The surface this nanobody covers is formed by several helices and a neighboring loop, with aromatic and aliphatic side chains set among polar ones. It belongs to a bacterial Mu DNA binding I gamma subdomain domain-containing protein.

Target sequence: MAASIETRCNALEHGIKLIQGGTRADDAWSKAGKKYSISKATLYRWFQKVKGKPRKDWELLLSTNYKGSTTTAPFSEAAWTFYLKRYKEAGQPSLANAYEATLLEAGKRGWDVPSEATFRRRMNREGIARRTRYDEITLV

Starting nanobody: QVQLQESGGGLVQPGGSLRLSCAASGDISSFFFMGWYRQSPGKQRELVATIWSGGSTEHVYSVKGRFTISRENAKNAWYLQMNSLKPEDTGVYYCHALHGMYESSWGQGTQVTVSS

Computed backbone of the complex, before any changes:
């Protein structure tokens, strides 16, 4: 059962309130994780979505696709290189599969990854041909 | 390693103003939030105001409209402007920052005394 938005907010708030009350940050996240049965890695990922924002904004921020913040979002060249490599590997993965693999790798590496639409627009702009059923899409 | 140092405290008459500074030594480029706290005689330390790295601020009700938290990135510093001071504002004021997800620091405190 996936944690509700309310539970995610409560877990993050618990950690933050402990820190504001003087608990060492590492201990605070361990305590919050134990209370809500959430791993510290999961708390880290949720906190990154709300960092820099007060509690009142968190329900909205956790309900949106953080990686899909597409306007002006940074676009790591390493993520782009990985995406293209993945798409061109043997086994002919789809563009969607390449993007999913890129999101997983970005979570491990800390890469900035925009929306899948942004990747596809870049392919069109750079003239990179799509495989199969071809596409009439002309690039450059 | 980040160290924080408060300054700007002192003795002031009711209705007066003070500006507290919190200076950081070390890298605070990754800070998430900073707070000003105060500890009045015989009481527990309490949060007074928070500034988040995105620029939003929050103040507790008892100081809203009188105190303003702010930051100046170029000087690695945060401030608390305190206006219309009252005797109940007397206490030791501390700054506290979460400057990495797992790293926070407290300053040593600066005394504020509001008395005629």
């Amino acid at each position: 059962m996936a944690a509700s938005i309310e539970t995610r907010c409560n877990a993050l708030e618990h950690g933050i309130k402990l820190i504001q009350g003087g608990t060492r940050a590492d201990d605070a996240w361990s305590k919050a994780g134990k209370k809500y049965s959430i791993s510290k890695a999961t708390l880290y990922r949720w906190f990154q979505k709300v960092k820099g924002k007060p509690r009142k904004d968190w329900e909205l921020l956790l309900s949106t696709n953080y990686k899909g913040s597409t306007t002006t979002a940074p676009f790591s060249e390493a993520a782009w290189t990985f995406y293209l490599k993945r798409y061109k590997e043997a086994g002919q993965p789809s563009l969607a599969n390449a993007y999913e693999a890129t999101l997983l790798e970005a979570g491990k590496r800390g890469w900035d990854v925009p929306s899948e639409a942004t990747f596809r627009r870049r392919m069109n702009r750079e003239g990179i041909a799509r495989r199969t059923r071809y596409d009439e899409i002309t690039l450059v | 390693q980040v160290q924080l140092q408060e300054s700007g405290g002192g003795l002031v008459q009711p209705g007066g103003s003070l500006r507290l500074s919190c200076a950081a030594s070390g890298d605070i480029s990754s800070f998430f939030f900073m707070g000003w706290y105060r500890q009045s005689p015989g009481k527990q330390r309490e949060l007074v105001a928070t500034i988040w790295s995105g620029g939003s601020t929050e103040h507790v009700y008892s100081v809203k409209g009188r105190f303003t938290i702010s930051r100046e990135n170029a000087k690695n510093a945060w401030y608390l402007q305190m206006n219309s001071l009252k005797p109940e504002d007397t206490g030791v004021y501390y700054c506290h920052a979460l400057h990495g997800m797992y790293e926070s620091s407290w300053g040593q405190g600066t005394q504020v005394t509001v008395s005629s």

All structures and binding outcomes here come from computational prediction, not measurement. Residues are numbered sequentially along each chain, without an antibody scheme. Each round alters the parent sequence, the best design so far, and only improvements carry forward.

## Round 1: S53G and E103G

Q: Does the S53G, E103G variant show enhanced predicted affinity over the parent sequence?

A: No, it is greatly diminished. In the parent, Ser53 in CDR2 and Glu103 in CDR3 only graze target Gly52 and Ala25, respectively. The variant cannot be placed reliably, so contacts cannot tell us which substitution is responsible.

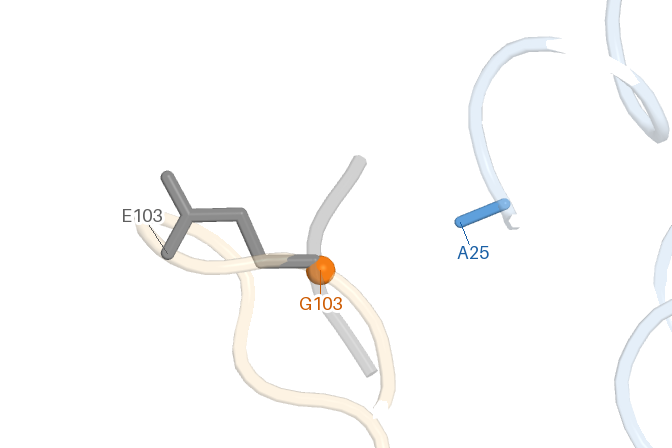
E103G near target Ala25, overlaid on the parent's pose, with the old side chain gray, the new orange and the target blue. Dashes in these pictures mark polar contacts in a single prediction; a bond that most other predictions lack is treated as absent in the text.

## Round 2: T50D

Q: Is my colleague right to expect poorer binding from T50D?

A: Yes, predicted binding weakens. Both threonine and aspartate at this CDR2 position merely brush target Gln20, while contacts elsewhere rearrange. A charge without a partner may be costly here.

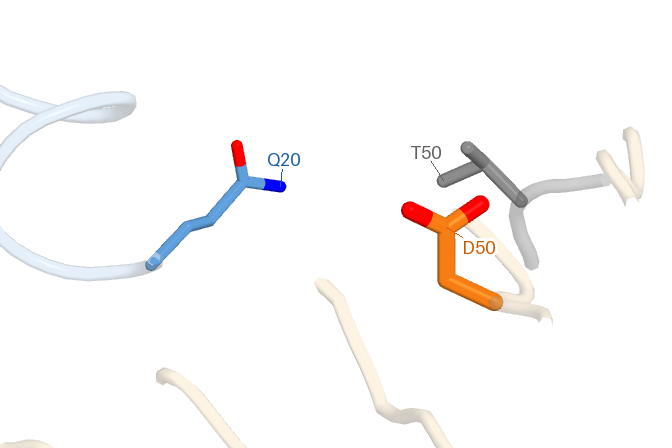
T50D beside target Gln20.

## Round 3: F32Y and M101A

Q: In which direction do F32Y and M101A push predicted binding?

A: Downward. In CDR1, Tyr32 keeps the contact with target Phe47 and adds hydrogen bonds to target Tyr44 and Gln48. In CDR3, Met101 nestles among target Trp29, Leu43, Tyr44 and Phe47, of which alanine packs against only Tyr44. Lost hydrophobic packing may outweigh the new bonds, though neither substitution is tested alone.

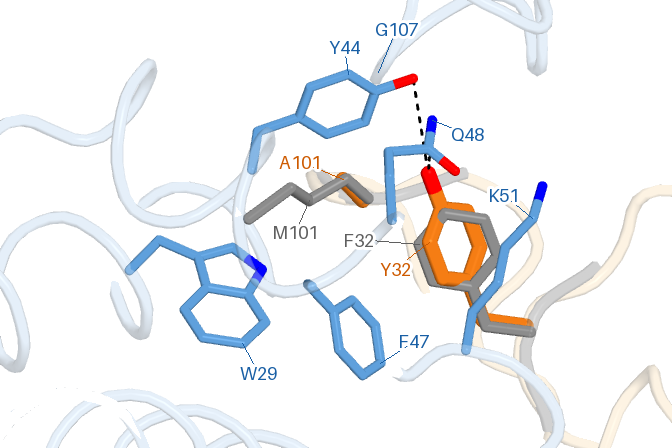
M101A and F32Y near target Trp29, Tyr44, Phe47 and Gln48, with the parent overlaid on the new pose.

## Round 4: E58Y

Q: Does E58Y strengthen the binder's modelled hold on the target?

A: No, it gets weaker. Glu58 in CDR2 rests against target Pro54, whereas tyrosine finds no lasting contact, suggesting that the ring fits poorly.

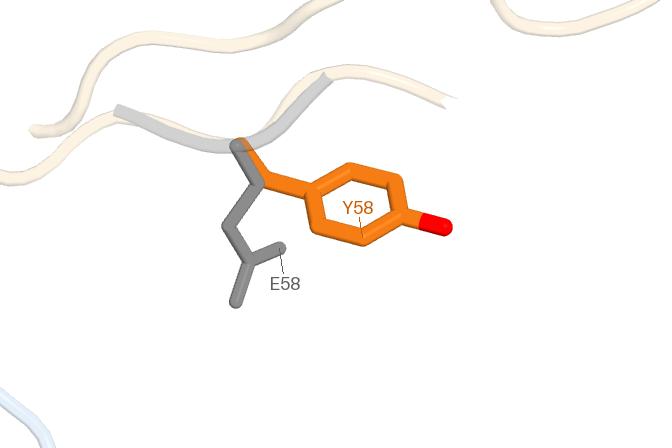
E58Y, with the parent overlaid on the new pose and no target residue close enough to draw.

## Round 5: M101F

Q: Can the M101F variant out-bind the parent sequence?

A: Yes, it is predicted to, and M101F is kept. Like methionine, Phe101 contacts target Trp29, Leu43, Tyr44 and Phe47, and its backbone hydrogen-bonds to Trp29. With the partners unchanged, the likely gain is a rigid ring fitting this largely aromatic pocket better than a flexible chain.

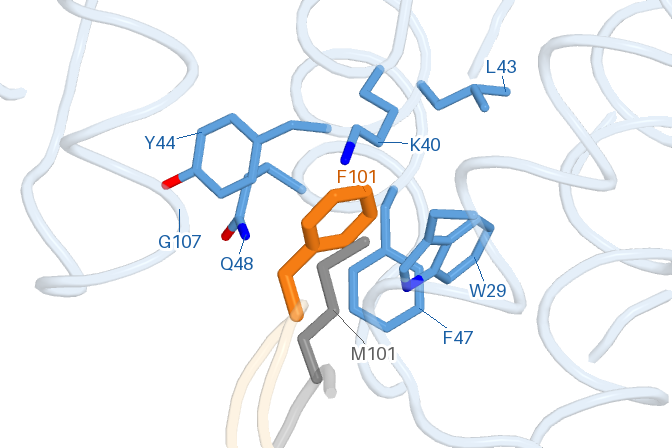
M101F among target Trp29, Leu43, Tyr44 and Phe47.

## Round 6: L98G

Q: Does L98G leave predicted binding better or worse?

A: Neither; it looks about equal. Glycine gives up this CDR3 leucine's packing against target Ile19 and Phe47. New CDR2 contacts with target Lys17 and Lys53 may compensate.

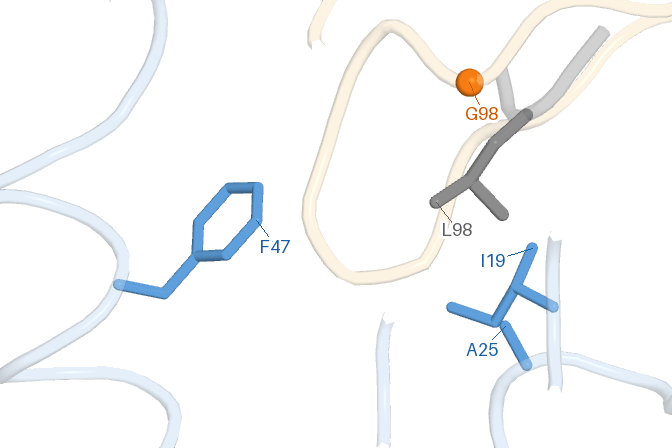
L98G near target Ile19, Ala25 and Phe47.

## Round 7: G54T and F101Y

Q: Do G54T and F101Y enhance computed affinity over the parent sequence?

A: No, they diminish it. In CDR2, Thr54 trades glycine's backbone hydrogen bond with target Gly52 for contact with target Pro54. Tyr101 retains the pocket contacts and adds a hydrogen bond to the backbone of target Lys40. Either branching in the loop or burying a hydroxyl could be the cost.

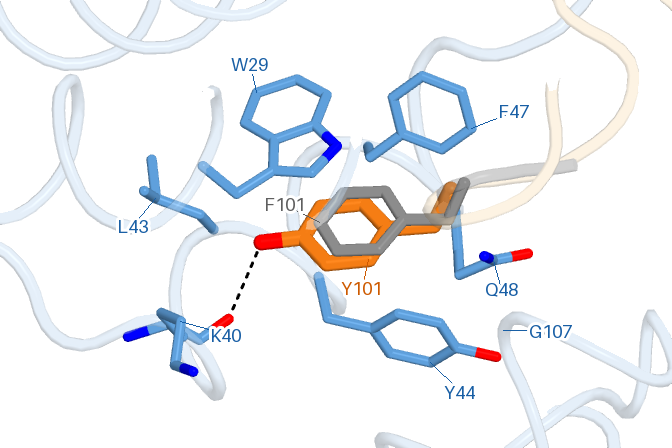
F101Y among target Trp29, Lys40, Leu43, Tyr44 and Phe47.

## Round 8: F101P and Y102R

Q: Is it true, as my colleague thinks, that the F101P, Y102R variant binds more poorly?

A: Yes, far more poorly in the prediction. Pro101 abandons the pocket packing, and the binder shifts. Next to it, Arg102 forms a salt bridge with target Asp26, which tyrosine simply lay against, but also approaches target Lys40 and Lys108, whose positive charges may repel it.

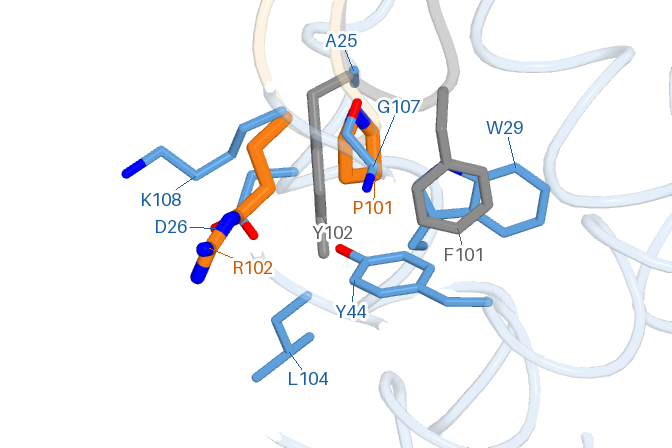
F101P and Y102R near target Asp26, Trp29, Tyr44 and Lys108.

## Round 9: S53G

Q: Which way does S53G alone move predicted binding?

A: Upward, so it joins the parent sequence. Ser53 only skims target Lys51 and Gly52, while Gly53 makes a backbone-to-backbone hydrogen bond with the latter. Glycine's flexibility probably lets the two loops meet. This points to E103G as the problem in round 1, although the parent has since changed.

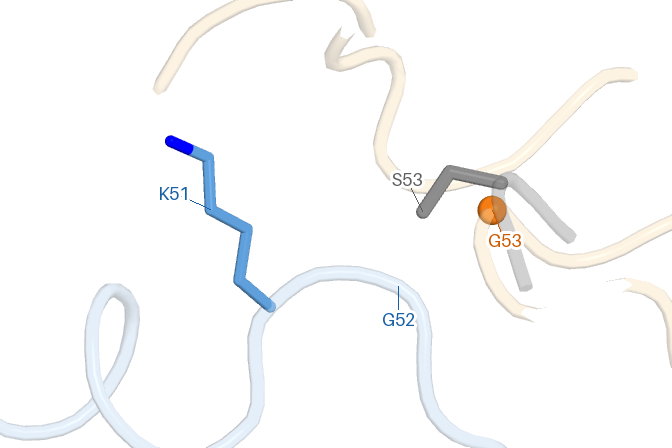
S53G beside target Lys51 and Gly52.

## Round 10: S30Q and T50S

Q: Do S30Q and T50S tighten the binder's predicted grip?

A: No, they loosen it. Position 30 in CDR1 hardly reaches target Lys51 with either side chain. Ser50 loses threonine's faint contact with target Gln20, and binder Phe33 leaves target Ile19. These small changes do not single out a cause.

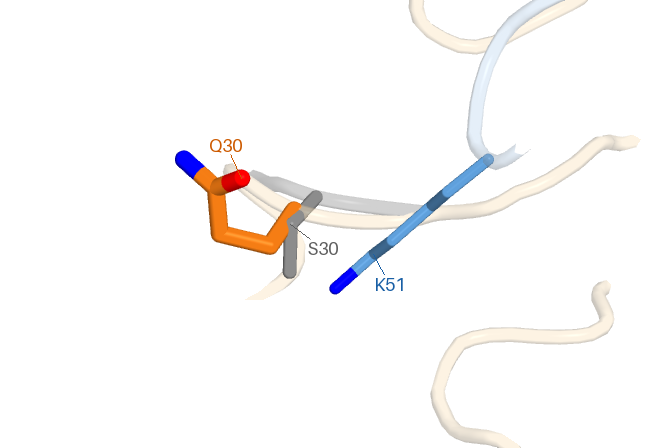
S30Q beside target Lys51.

## Round 11: S104W

Q: Can the S104W variant outdo the parent sequence in modelled binding?

A: No, it falls far short. Ser104 in CDR3 lightly touches target Ile19 and Ala25, while tryptophan presses against target Arg24 and Ala25. The added contact does not explain the loss; perhaps the bulk strains the loop.

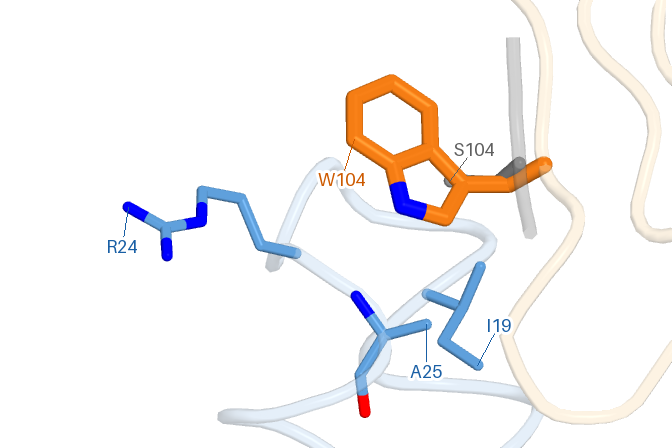
S104W near target Ile19, Arg24 and Ala25.

## Round 12: F101P and Y102R

Q: With Gly53 now in the binder, do F101P and Y102R make predicted binding better or worse?

A: Much worse. Arg102 again pairs with target Asp26 and now hydrogen-bonds to target Tyr44, but lacks tyrosine's contacts with target Leu104 and Gly107. Pro101 packs against only Tyr44 in the target pocket. New polar bonds apparently cannot replace the two rings.

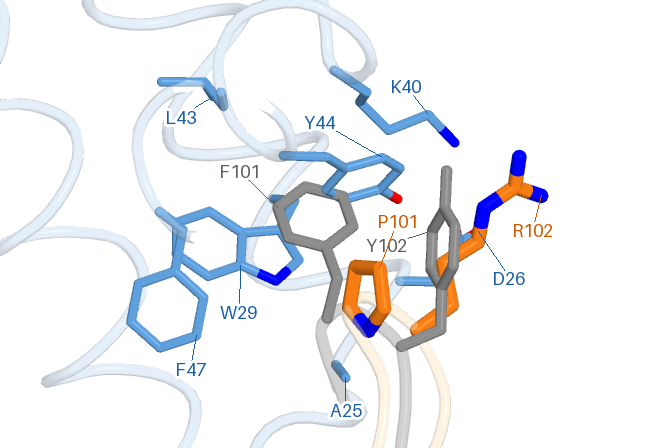
Y102R and F101P near target Asp26, Trp29, Tyr44 and Phe47.

## Round 13: L98T

Q: Does the L98T variant have higher predicted affinity than the parent sequence?

A: No, far lower. Leu98 lies against target Ile19 and Phe47, and the variant has no trustworthy docked position. Since glycine is tolerated here, losing leucine seems an insufficient explanation. Threonine's hydroxyl or its branching near the backbone may be the trouble.

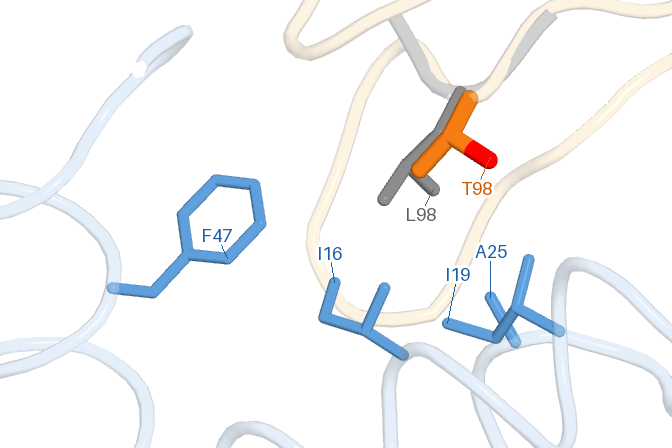
L98T overlaid on the parent's pose, near target Ile16, Ile19 and Phe47.

## Round 14: G54E

Q: My colleague suspects that G54E weakens binding. Do you agree?

A: No, predicted binding is comparable. Glu54 loses the backbone hydrogen bond to target Gly52 but settles against target Lys53 and Pro54, seemingly an even trade.

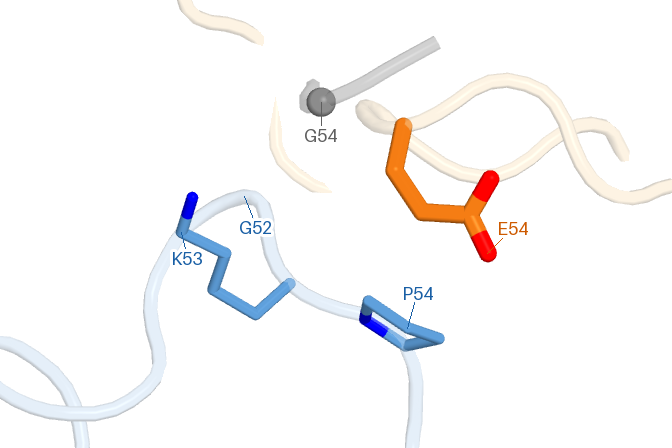
G54E beside target Gly52, Lys53 and Pro54.

## Round 15: G53N and Y102F

Q: Where do G53N and Y102F send computed binding?

A: Downward. Asn53 still touches target Gly52 but loses the backbone hydrogen bond, while Phe102 preserves tyrosine's contacts with target Asp26, Leu104 and Gly107. That makes G53N the likelier cause, though it is not isolated.

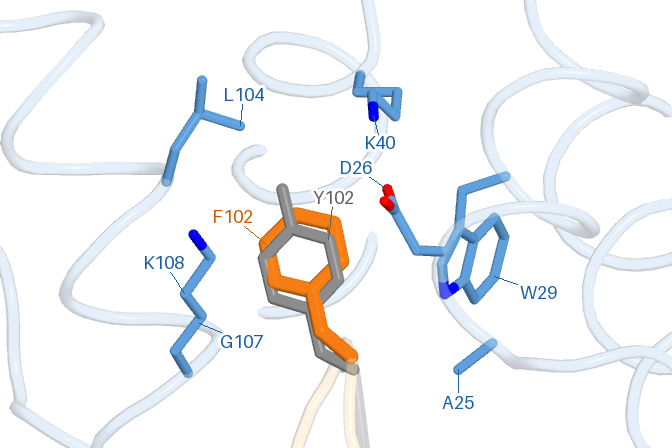
Y102F near target Asp26, Leu104 and Gly107.

## Round 16: S30G and G54N

Q: Do S30G and G54N strengthen the binder's predicted hold?

A: No, it stays roughly where it was. Gly30, like serine, scarcely meets target Lys51. Asn54 keeps the backbone bond to target Gly52 and adds contact with target Lys53, without evident benefit.

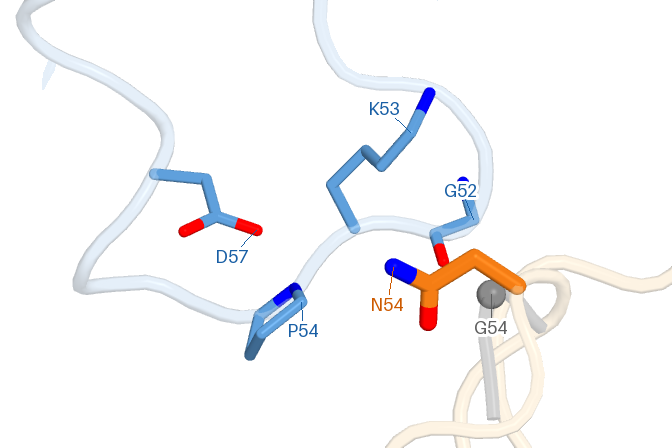
G54N beside target Gly52, Lys53 and Pro54.

## Round 17: F33L and W52Y

Q: Can the F33L, W52Y variant bind more tightly than the parent sequence?

A: Yes, according to the prediction, and both substitutions are kept. In CDR2, Trp52 rests only on target Pro54, whereas Tyr52 spans target Gly52, Lys53 and Pro54. In CDR1, Leu33 gives up phenylalanine's packing against target Ile19 and Gln20. Smaller side chains may seat the binder better against the target loop, but neither can be credited alone.

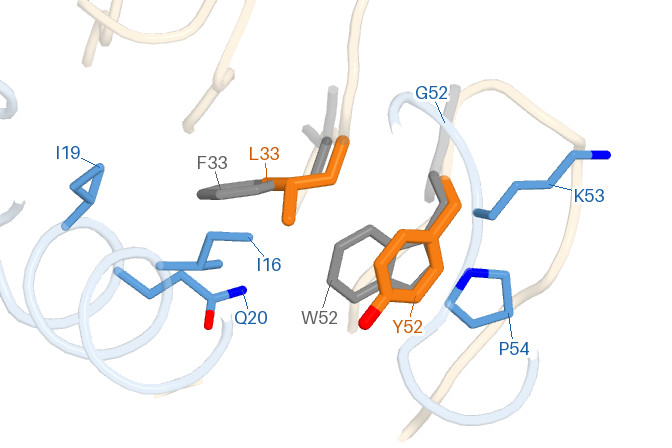
W52Y and F33L near target Ile19, Gln20, Gly52, Lys53 and Pro54.

## Round 18: S56E

Q: Is predicted binding better or worse with S56E?

A: Neither; it is about the same, so serine stays. Both side chains at this CDR2 position contact target Pro54. Glutamate also brings its negative charge near target Asp57, with no apparent net penalty.

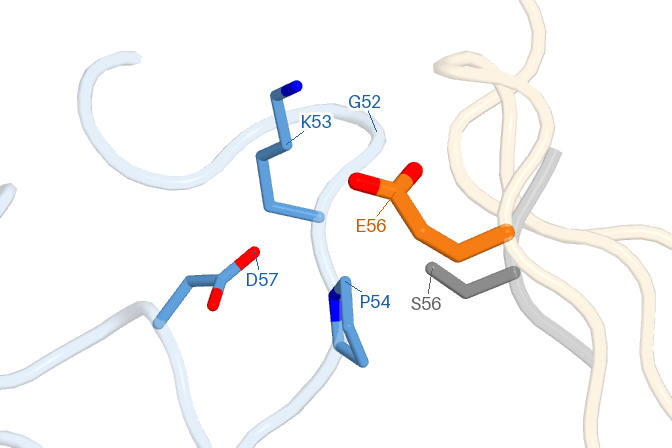
S56E near target Pro54 and Asp57.

## What this target wants

The best design combines F33L, W52Y, S53G and M101F. It has a confidently modelled interface and is predicted to bind far better than the starting nanobody.

Final sequence: QVQLQESGGGLVQPGGSLRLSCAASGDISSFFLMGWYRQSPGKQRELVATIYGGGSTEHVYSVKGRFTISRENAKNAWYLQMNSLKPEDTGVYYCHALHGFYESSWGQGTQVTVSS

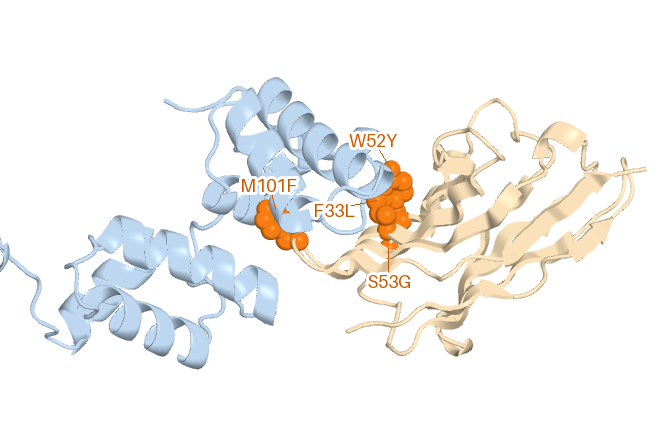
The final complex, with the target pale blue, the binder pale orange and side chains that differ from the start as orange spheres.

In CDR3, the predictions favor phenylalanine at binder position 101, filling the target pocket of Trp29, Leu43, Tyr44 and Phe47. Binder Tyr102 covers target Asp26, Leu104 and Gly107, while binder Phe32 and Leu98 add hydrophobic packing around target Phe47. Framework Tyr37 and Trp106 meet target Gln20.

In CDR2, they favor a close approach to the target's Gly52 to Pro54 loop, with glycine at binder position 53 and tyrosine at 52, the latter tested only alongside Leu33. Binder Gly54 supplies the backbone hydrogen bond in the final design, although positions 54 and 56 both tolerate glutamate.

The predictions argue against aspartate at binder position 50, tyrosine at 58, threonine at 98, tryptophan at 104 and probably glycine at 103. They also disfavor variants that leave the pocket around binder residue 101 underfilled, even when those gain hydrogen bonds or a salt bridge elsewhere.